# Designing an antibody against a CopG family protein

Our target is a ribbon-helix-helix protein of the CopG family, from Actinomycetota: MATTRSRRGDRPPSQRRDVGLTVPRWVKAELLDAAAALDRSAGEWVLAAAEEYGRALHDALAEVEVRRRPRVDDATFTALELTPDERDALDDQAVACGLNRSAFVTSVSRLALGEELDAVVAPLVEPG

We start from this antibody Fv, with its heavy (H:) and light (L:) chains each numbered sequentially: VH: EVQLVESGGGLVQPGGSLRLSCAASGFTISGYPMHWVRQAPGKGLEWVASISLRFGVISYADSVKGRFTISADTSKNTAYLQMNSLRAEDTAVYYCARKGRYYSSSSSTYLASGLAYWGQGTLVTVSS VL: DIQMTQSPSSLSASVGDRVTITCRASQSIYSILAWYQQKPGKAPKLLIYSASNLQSGVPSRFSGSRSGTDFTLTISSLQPEDFATYYCQQYIRSPYTFGQGTKVEIK

Predicted starting complex, target first:
Amino acid sequence: MATTRSRRGDRPPSQRRDVGLTVPRWVKAELLDAAAALDRSAGEWVLAAAEEYGRALHDALAEVEVRRRPRVDDATFTALELTPDERDALDDQAVACGLNRSAFVTSVSRLALGEELDAVVAPLVEPG
Amino acid sequence: EVQLVESGGGLVQPGGSLRLSCAASGFTISGYPMHWVRQAPGKGLEWVASISLRFGVISYADSVKGRFTISADTSKNTAYLQMNSLRAEDTAVYYCARKGRYYSSSSSTYLASGLAYWGQGTLVTVSS
Amino acid sequence: DIQMTQSPSSLSASVGDRVTITCRASQSIYSILAWYQQKPGKAPKLLIYSASNLQSGVPSRFSGSRSGTDFTLTISSLQPEDFATYYCQQYIRSPYTFGQGTKVEIK
Repeated sequence: MATTRSRRGDRPPSQRRDVGLTVPRWVKAELLDAAAALDRSAGEWVLAAAEEYGRALHDALAEVEVRRRPRVDDATFTALELTPDERDALDDQAVACGLNRSAFVTSVSRLALGEELDAVVAPLVEPG
Repeated sequence: EVQLVESGGGLVQPGGSLRLSCAASGFTISGYPMHWVRQAPGKGLEWVASISLRFGVISYADSVKGRFTISADTSKNTAYLQMNSLRAEDTAVYYCARKGRYYSSSSSTYLASGLAYWGQGTLVTVSS
Repeated sequence: DIQMTQSPSSLSASVGDRVTITCRASQSIYSILAWYQQKPGKAPKLLIYSASNLQSGVPSRFSGSRSGTDFTLTISSLQPEDFATYYCQQYIRSPYTFGQGTKVEIK
């Protein structure tokens, strides 16, 4: 009874669903720590990162040739608790950047974790 | 206008503790990562710690990890550096700093620059 | 961690001389490098960001350049007020390491 596991919080809308993607293991670890520090879910944290950095990422990639299959070293599964509307909006942003969900979320998360735009964009446009 | 004012420096014995403050004005610290940089007498600059309140991201230099804690109080627009288990080599002028912003035409957005804003510094002397 | 190796550690030059200071990163940082000027008893002042972009209010005699992981700060015609210590810093990701500094002394 004394064990408290704040898995989901208890107050998201009933329509929230787990949305799967993969990100580098270090990205998952750091975003989870950062979200917990704000008392937010990973989904909420990622949505904020996409809101803050999504346009900058989009505009940077519009000027370059985006790699069709960006390399993601040491990737691991991650689930985000999102409503269908939130998932669709996130996926629309990813498509607008020419990225799949995993690459888009990885990119905006690295920006929110403090990496500079050029460092985040480089692996997306260089030959593998 | 952006201003940063450090306070809380002084003389302390090895093993002691001290808390530094960085009062910010001209911006809200919730929107910009705050940095601490130190400089031992006659020596170069050493980055110490940073905090991003917007995303809950905290980082430390290895030399201070486990002994120093960076934090902030948004109601006072002030960042803090709690220094515990102080050593003689922690003797330094401690600066708080913030990155600047510049407009990037290639990404059509504002990006971070280097540390454009610095406080005057506060001296910490650790001596027996 | 990314190490920044700065050279020379000090130099002496005359007013009007062209001064060059170099900084080498231990791994790629793209152009995510800043240069600072610091005078005794004062906080550092940002001169150059993104390797070559001049910070607002900095005289045009200062310039920065990059070749791979080698970065250069140039003062085209040294002035008496340029007597200071200069630092490079990578700011790509934490820990945001500085070079050890270059002290420029006026002869």

Every structure and binding effect we discuss is a computed prediction, and none has been measured.

## 1. H:G56D + L:Y30I

This pair is expected to reduce affinity sharply. In the starting design, H:Gly56 in CDR-H2 grazes the target's Ala34, Ala37 and Leu38, while L:Tyr30 in CDR-L1 rests against its Ala119 and Ala122. The variant cannot be placed reliably. A charge beside nonpolar residues could be responsible, as could the missing ring. The start remains the running best.

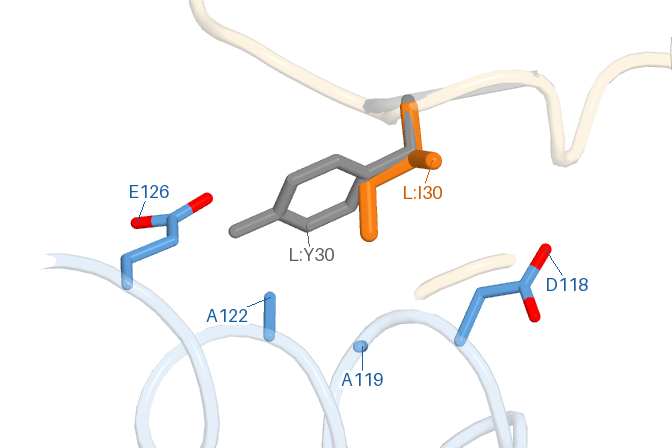
L:Y30I near Asp118, Ala119 and Ala122, overlaid on the earlier pose, with the old side chain gray, the new one orange and target residues blue. In every panel, a dashed line is a polar contact in that particular model; some don't hold up in repeat predictions, and the text doesn't count them.

## 2. L:Y30G + L:I92F

We expect a large reduction in affinity here, with no dependable binding geometry. Glycine removes the ring covering the target's Ala119 and Ala122, and phenylalanine adds bulk where L:Ile92, in CDR-L3, meets Ala119. Either could upset the fit against this helix, and we keep neither.

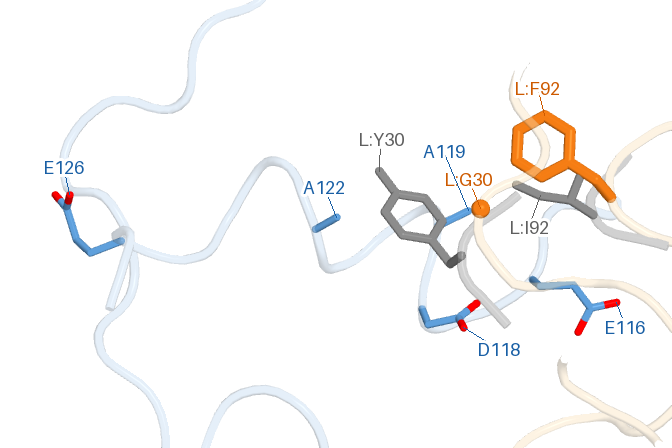
L:Y30G and L:I92F with the target's Glu116, Asp118, Ala119 and Ala122.

## 3. L:I32S

This single substitution is expected to enhance affinity. L:Ile32 lies against the target's Glu116 and Ala119, whereas serine only brushes Glu116 and Asp118. Look at the neighbors, though: L:Ile92 gains a backbone-to-backbone hydrogen bond with Glu116, and L:Tyr96 bonds to the backbone of Gly114. A small polar residue probably lets this acidic loop settle closer. This becomes the running best.

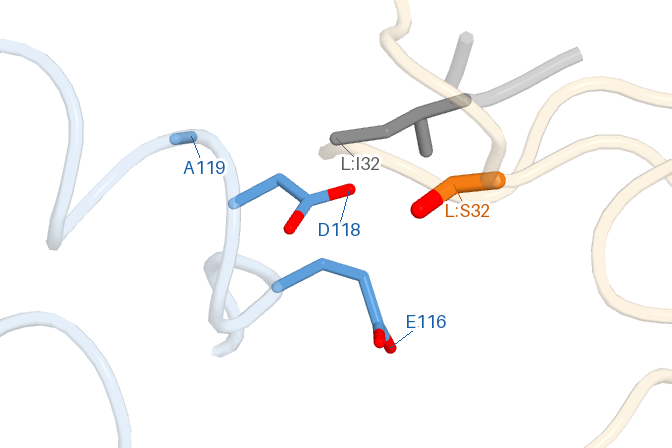
L:I32S beside the target's Glu116, Asp118 and Ala119.

## 4. H:R54H + L:Y30D

Together, these are expected to reduce affinity greatly. Histidine gives up H:Arg54's salt bridge to the target's Glu52. Aspartate hardly reaches Asp118, Ala119 and Ala122, which L:Tyr30 covers, and it brings negative charge to an acidic surface. L:Tyr96 also loses its bond to Gly114. Both substitutions are plausible causes, and we drop them.

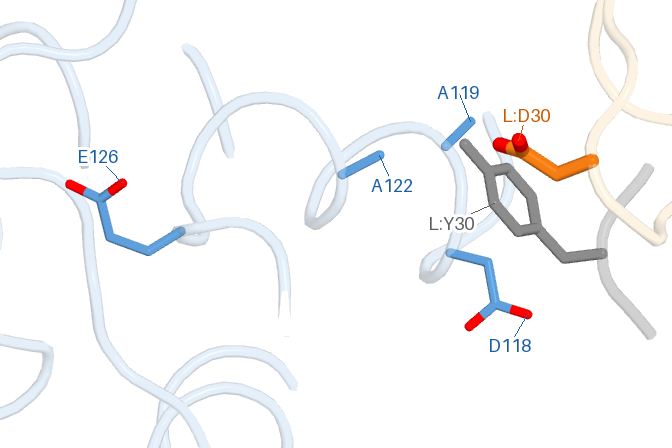
L:Y30D facing the target's Asp118, Ala119 and Ala122.

## 5. L:S31T + L:Y91Q

Affinity is expected to be reduced. Threonine turns L:Ser31's faint contact with the target's Asp118 into a hydrogen bond, but glutamine gives up most of L:Tyr91's packing against Glu116. The lost ring may matter more than the new bond. The running best stands.

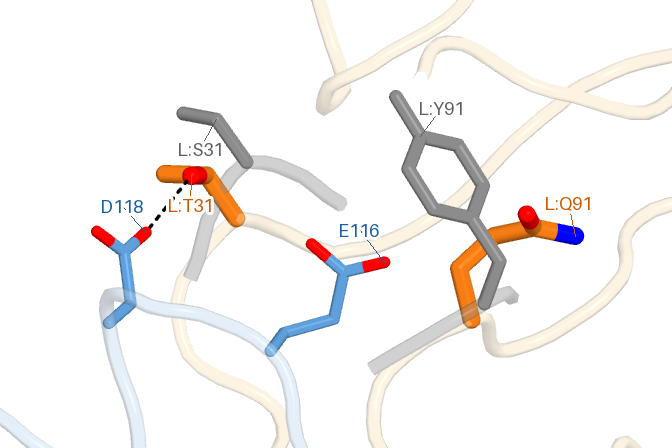
L:S31T and L:Y91Q with the target's Glu116 and Asp118.

## 6. H:F55K + L:I92H

The expectation is a steep reduction in affinity, and no credible pose emerges. H:Phe55 sits among the target's Trp45, Ala48, Ala49, Glu52, Tyr53 and Ala112, a mostly nonpolar pocket that probably suits lysine poorly. Histidine meanwhile replaces L:Ile92, which fits against Glu116 and Ala119. We set both aside.

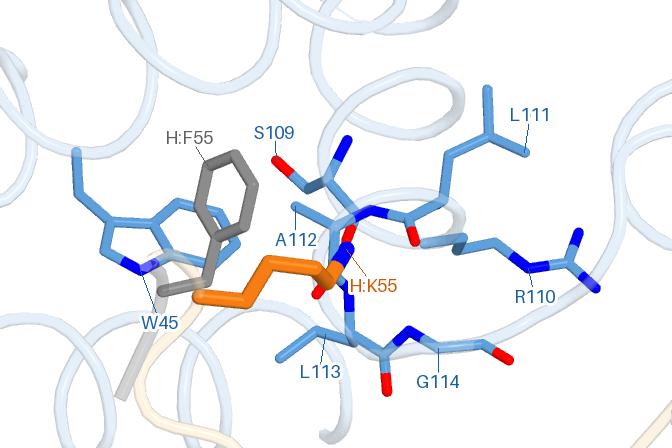
H:F55K overlaid on the earlier pose, near the target's Trp45, Leu111, Ala112 and Leu113.

## 7. H:G31T + L:S31N

These substitutions are expected to enhance affinity. Position H:31, in CDR-H1, has no stable contact before or after, and L:31 only skims the target's Asp118 as either serine or asparagine. The contacts do not explain the gain. Both enter the running best.

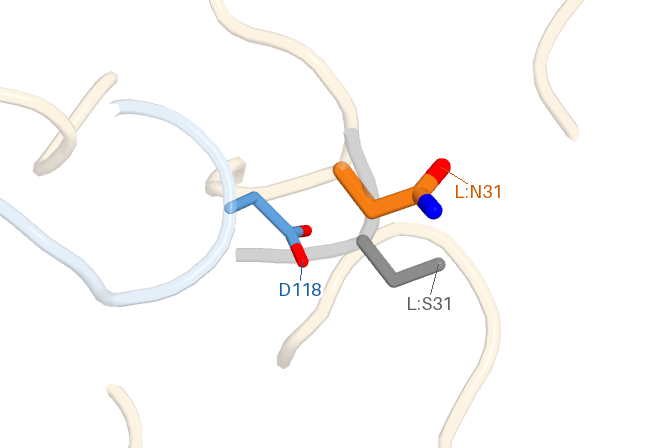
L:S31N next to the target's Asp118.

## 8. H:S107F

Phenylalanine here is expected to reduce affinity substantially. H:Ser107, in CDR-H3, lightly touches the target's Ala56, Asp59, Ala60 and Leu117. The ring packs against Ala60, Leu117, Asp118 and Val121, and the residue gains a backbone-to-backbone hydrogen bond with Ala60. So added contact need not help. Perhaps the bulk strains the loop, though the contacts cannot tell us. We keep serine.

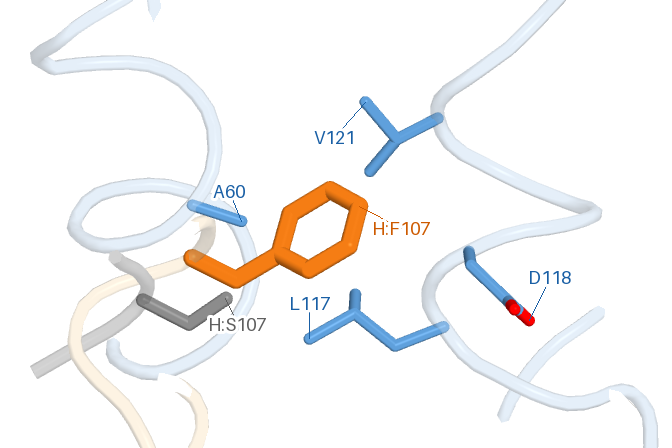
H:S107F with the target's Ala60, Leu117, Asp118 and Val121, the old binder overlaid on the new pose.

## 9. H:S105G + H:T109S

Enhanced affinity is expected from this CDR-H3 pair. H:105 makes no lasting contact either way, while H:109 shifts from the target's Ala56 to Asp59. Elsewhere, H:Arg54 gains a salt bridge to Glu51, H:Arg101 gains one to Glu52, and L:Ile92 reaches Asp118. Smaller residues may let the loop relax and bring the arginines toward the acidic helix. We carry both forward.

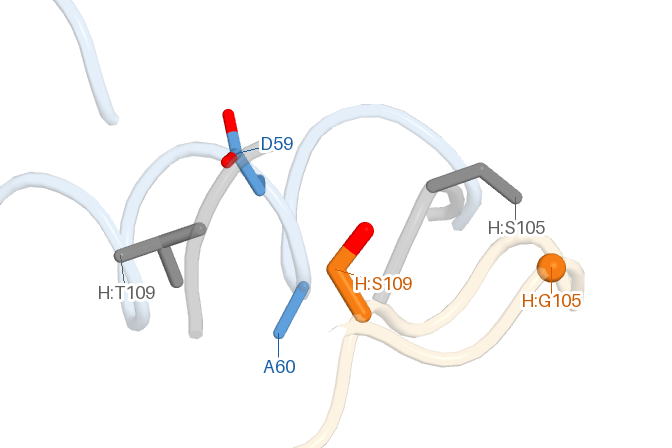
H:S105G and H:T109S near the target's Asp59 and Ala60, the old binder overlaid on the new pose.

## 10. H:F55L + L:Y91G

This variant is expected to reduce affinity, and it binds in an altered pose. Leucine retains H:Phe55's backbone hydrogen bond to the target's Trp45 and most of its packing, but loses Tyr53. Glycine abandons L:Tyr91's contact with Glu116. Each chain loses a ring, so we cannot say which matters more. The running best is unchanged.

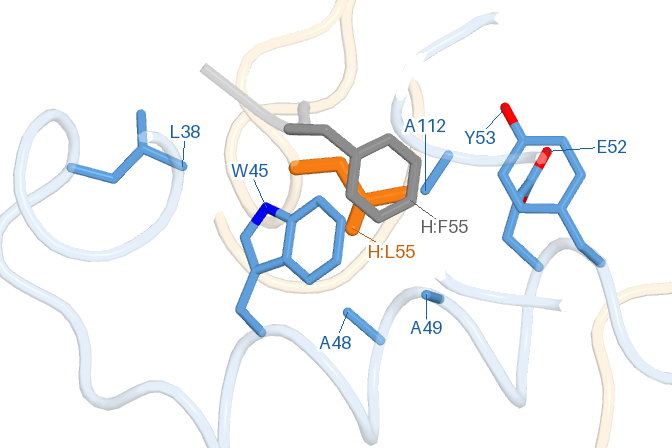
H:F55L among the target's Trp45, Ala48, Ala49, Glu52, Tyr53 and Ala112.

## 11. H:S109V + L:Y30T

We expect these to reduce affinity. Valine moves the H:109 contact from the target's Asp59 to Arg55 and Ala56. Threonine at L:30 keeps Asp118 but lets go of Ala119 and Ala122, probably for lack of reach. The H:Arg101 salt bridge to Glu52 disappears, as does L:Ile92's contact with Asp118. Neither substitution is retained.

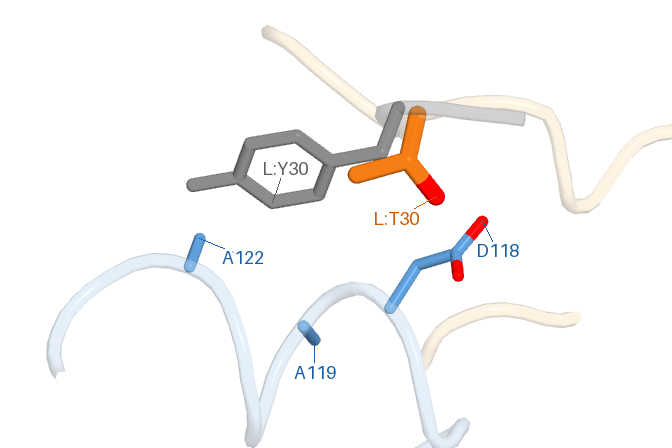
L:Y30T alongside the target's Asp118, Ala119 and Ala122.

## 12. H:F55W + L:S32I

A major reduction in affinity is expected, and the binding mode becomes uncertain. Tryptophan may be too large for H:Phe55's pocket between the target's Trp45 and Tyr53. Isoleucine undoes our earlier gain at L:32 and removes the hydroxyl, at a position that now hydrogen-bonds to Asp118. We stay with the running best.

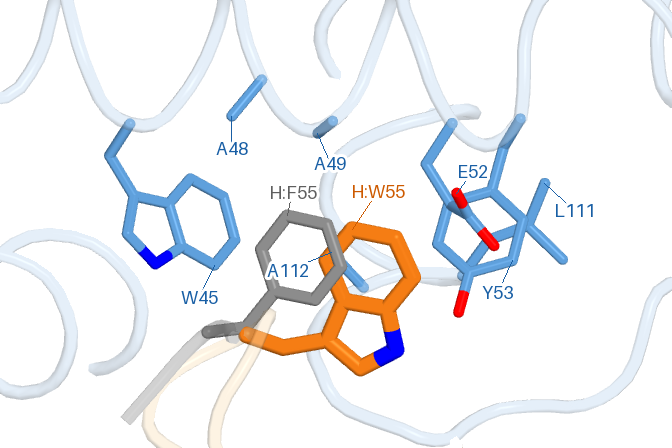
H:F55W overlaid on the earlier pose, with the target's Trp45, Ala49, Tyr53 and Ala112.

## 13. H:Y32F + H:S52N

The two are expected to enhance affinity. H:32 has no consistent target contact with either ring. Asparagine at H:52 just reaches the target's Tyr53 and Ala112, at the edge of the H:Phe55 pocket, while H:Arg101 loses its salt bridge to Glu52. These shifts offer no clear explanation. This is our new running best.

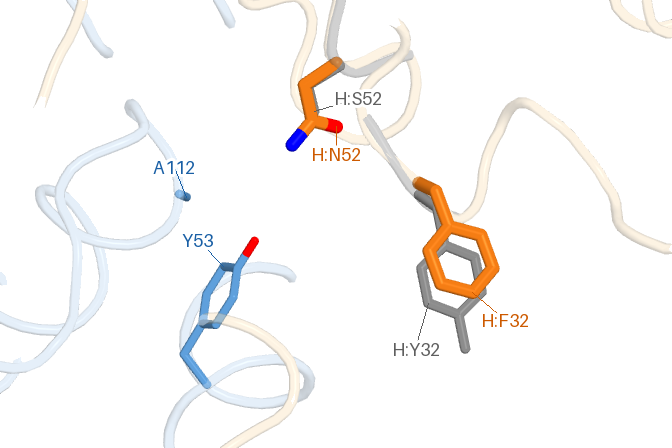
H:Y32F and H:S52N with the target's Tyr53 and Ala112.

## 14. H:F55L + L:I92L

Though chemically conservative, this pair is expected to reduce affinity severely, and the pose changes. Leucine at H:55 again loses the target's Tyr53, and this time the hydrogen bond to Trp45 too. L:Leu92 gives up isoleucine's backbone bond with Glu116 and its packing against Ala119, merely grazing Ala56 and Leu117. Shape seems to matter beyond hydrophobicity. We keep neither.

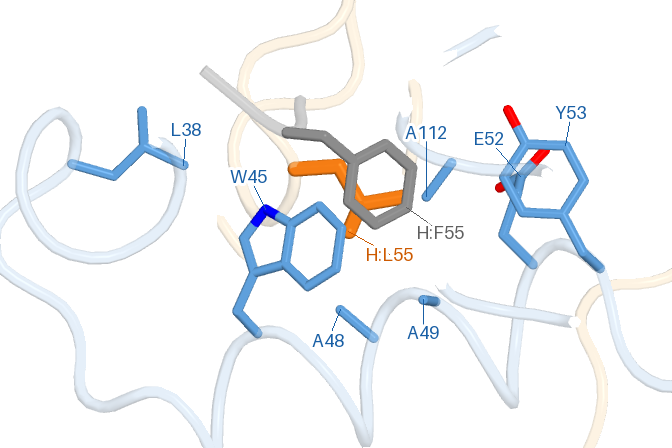
H:F55L with the target's Leu38, Trp45, Ala48, Ala49, Tyr53 and Ala112.

## What this target wants

The best design overall is variant 13, carrying H:G31T + H:Y32F + H:S52N + H:S105G + H:T109S + L:S31N + L:I32S. Its interface is confidently modelled, and it is expected to enhance affinity greatly over the start.

Here is its sequence: VH: EVQLVESGGGLVQPGGSLRLSCAASGFTISTFPMHWVRQAPGKGLEWVASINLRFGVISYADSVKGRFTISADTSKNTAYLQMNSLRAEDTAVYYCARKGRYYSGSSSSYLASGLAYWGQGTLVTVSS VL: DIQMTQSPSSLSASVGDRVTITCRASQSIYNSLAWYQQKPGKAPKLLIYSASNLQSGVPSRFSGSRSGTDFTLTISSLQPEDFATYYCQQYIRSPYTFGQGTKVEIK

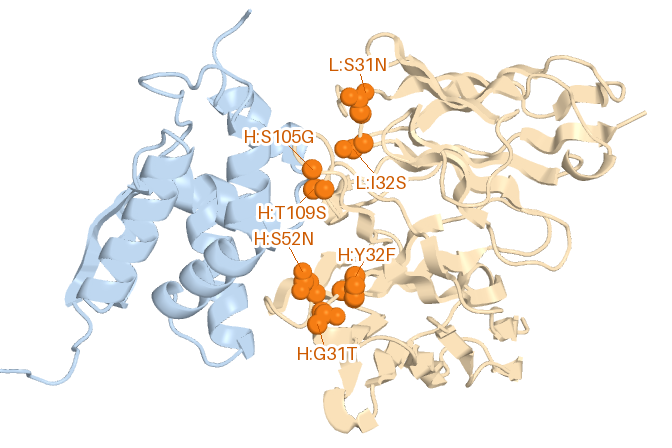
The whole final complex, with the target pale blue, the binder pale orange and side chains that differ from the start as orange spheres.

On the heavy chain, the predictions favor phenylalanine at H:55, filling the pocket around the target's Trp45 and Tyr53. H:Tyr110 and H:Leu111 also lean on Tyr53, and H:Val57 on Leu113. Positive side chains meet the target's acids: H:Arg54 pairs with Glu51 and Glu52, H:Lys99 with Glu116, and L:Arg93 with Glu115.

On the light chain, they favor tyrosine at L:30 over the target's Asp118, Ala119 and Ala122, tyrosine at L:91 against Glu116, and isoleucine at L:92 against Ala119. Hydrogen bonds run from L:Tyr96 to Gly114, L:Ile92 to Glu116, and L:Asn31 to Asp118. Beside them, L:32 does better small and polar.

The predictions disfavor isoleucine at L:32 and phenylalanine at H:107, each tested alone. Every variant replacing H:Arg54, H:Phe55, L:Tyr30, L:Tyr91 or L:Ile92 also fares worse, though always with a second substitution present. The favored approach is to preserve those anchors and adjust the loops around them with modest changes.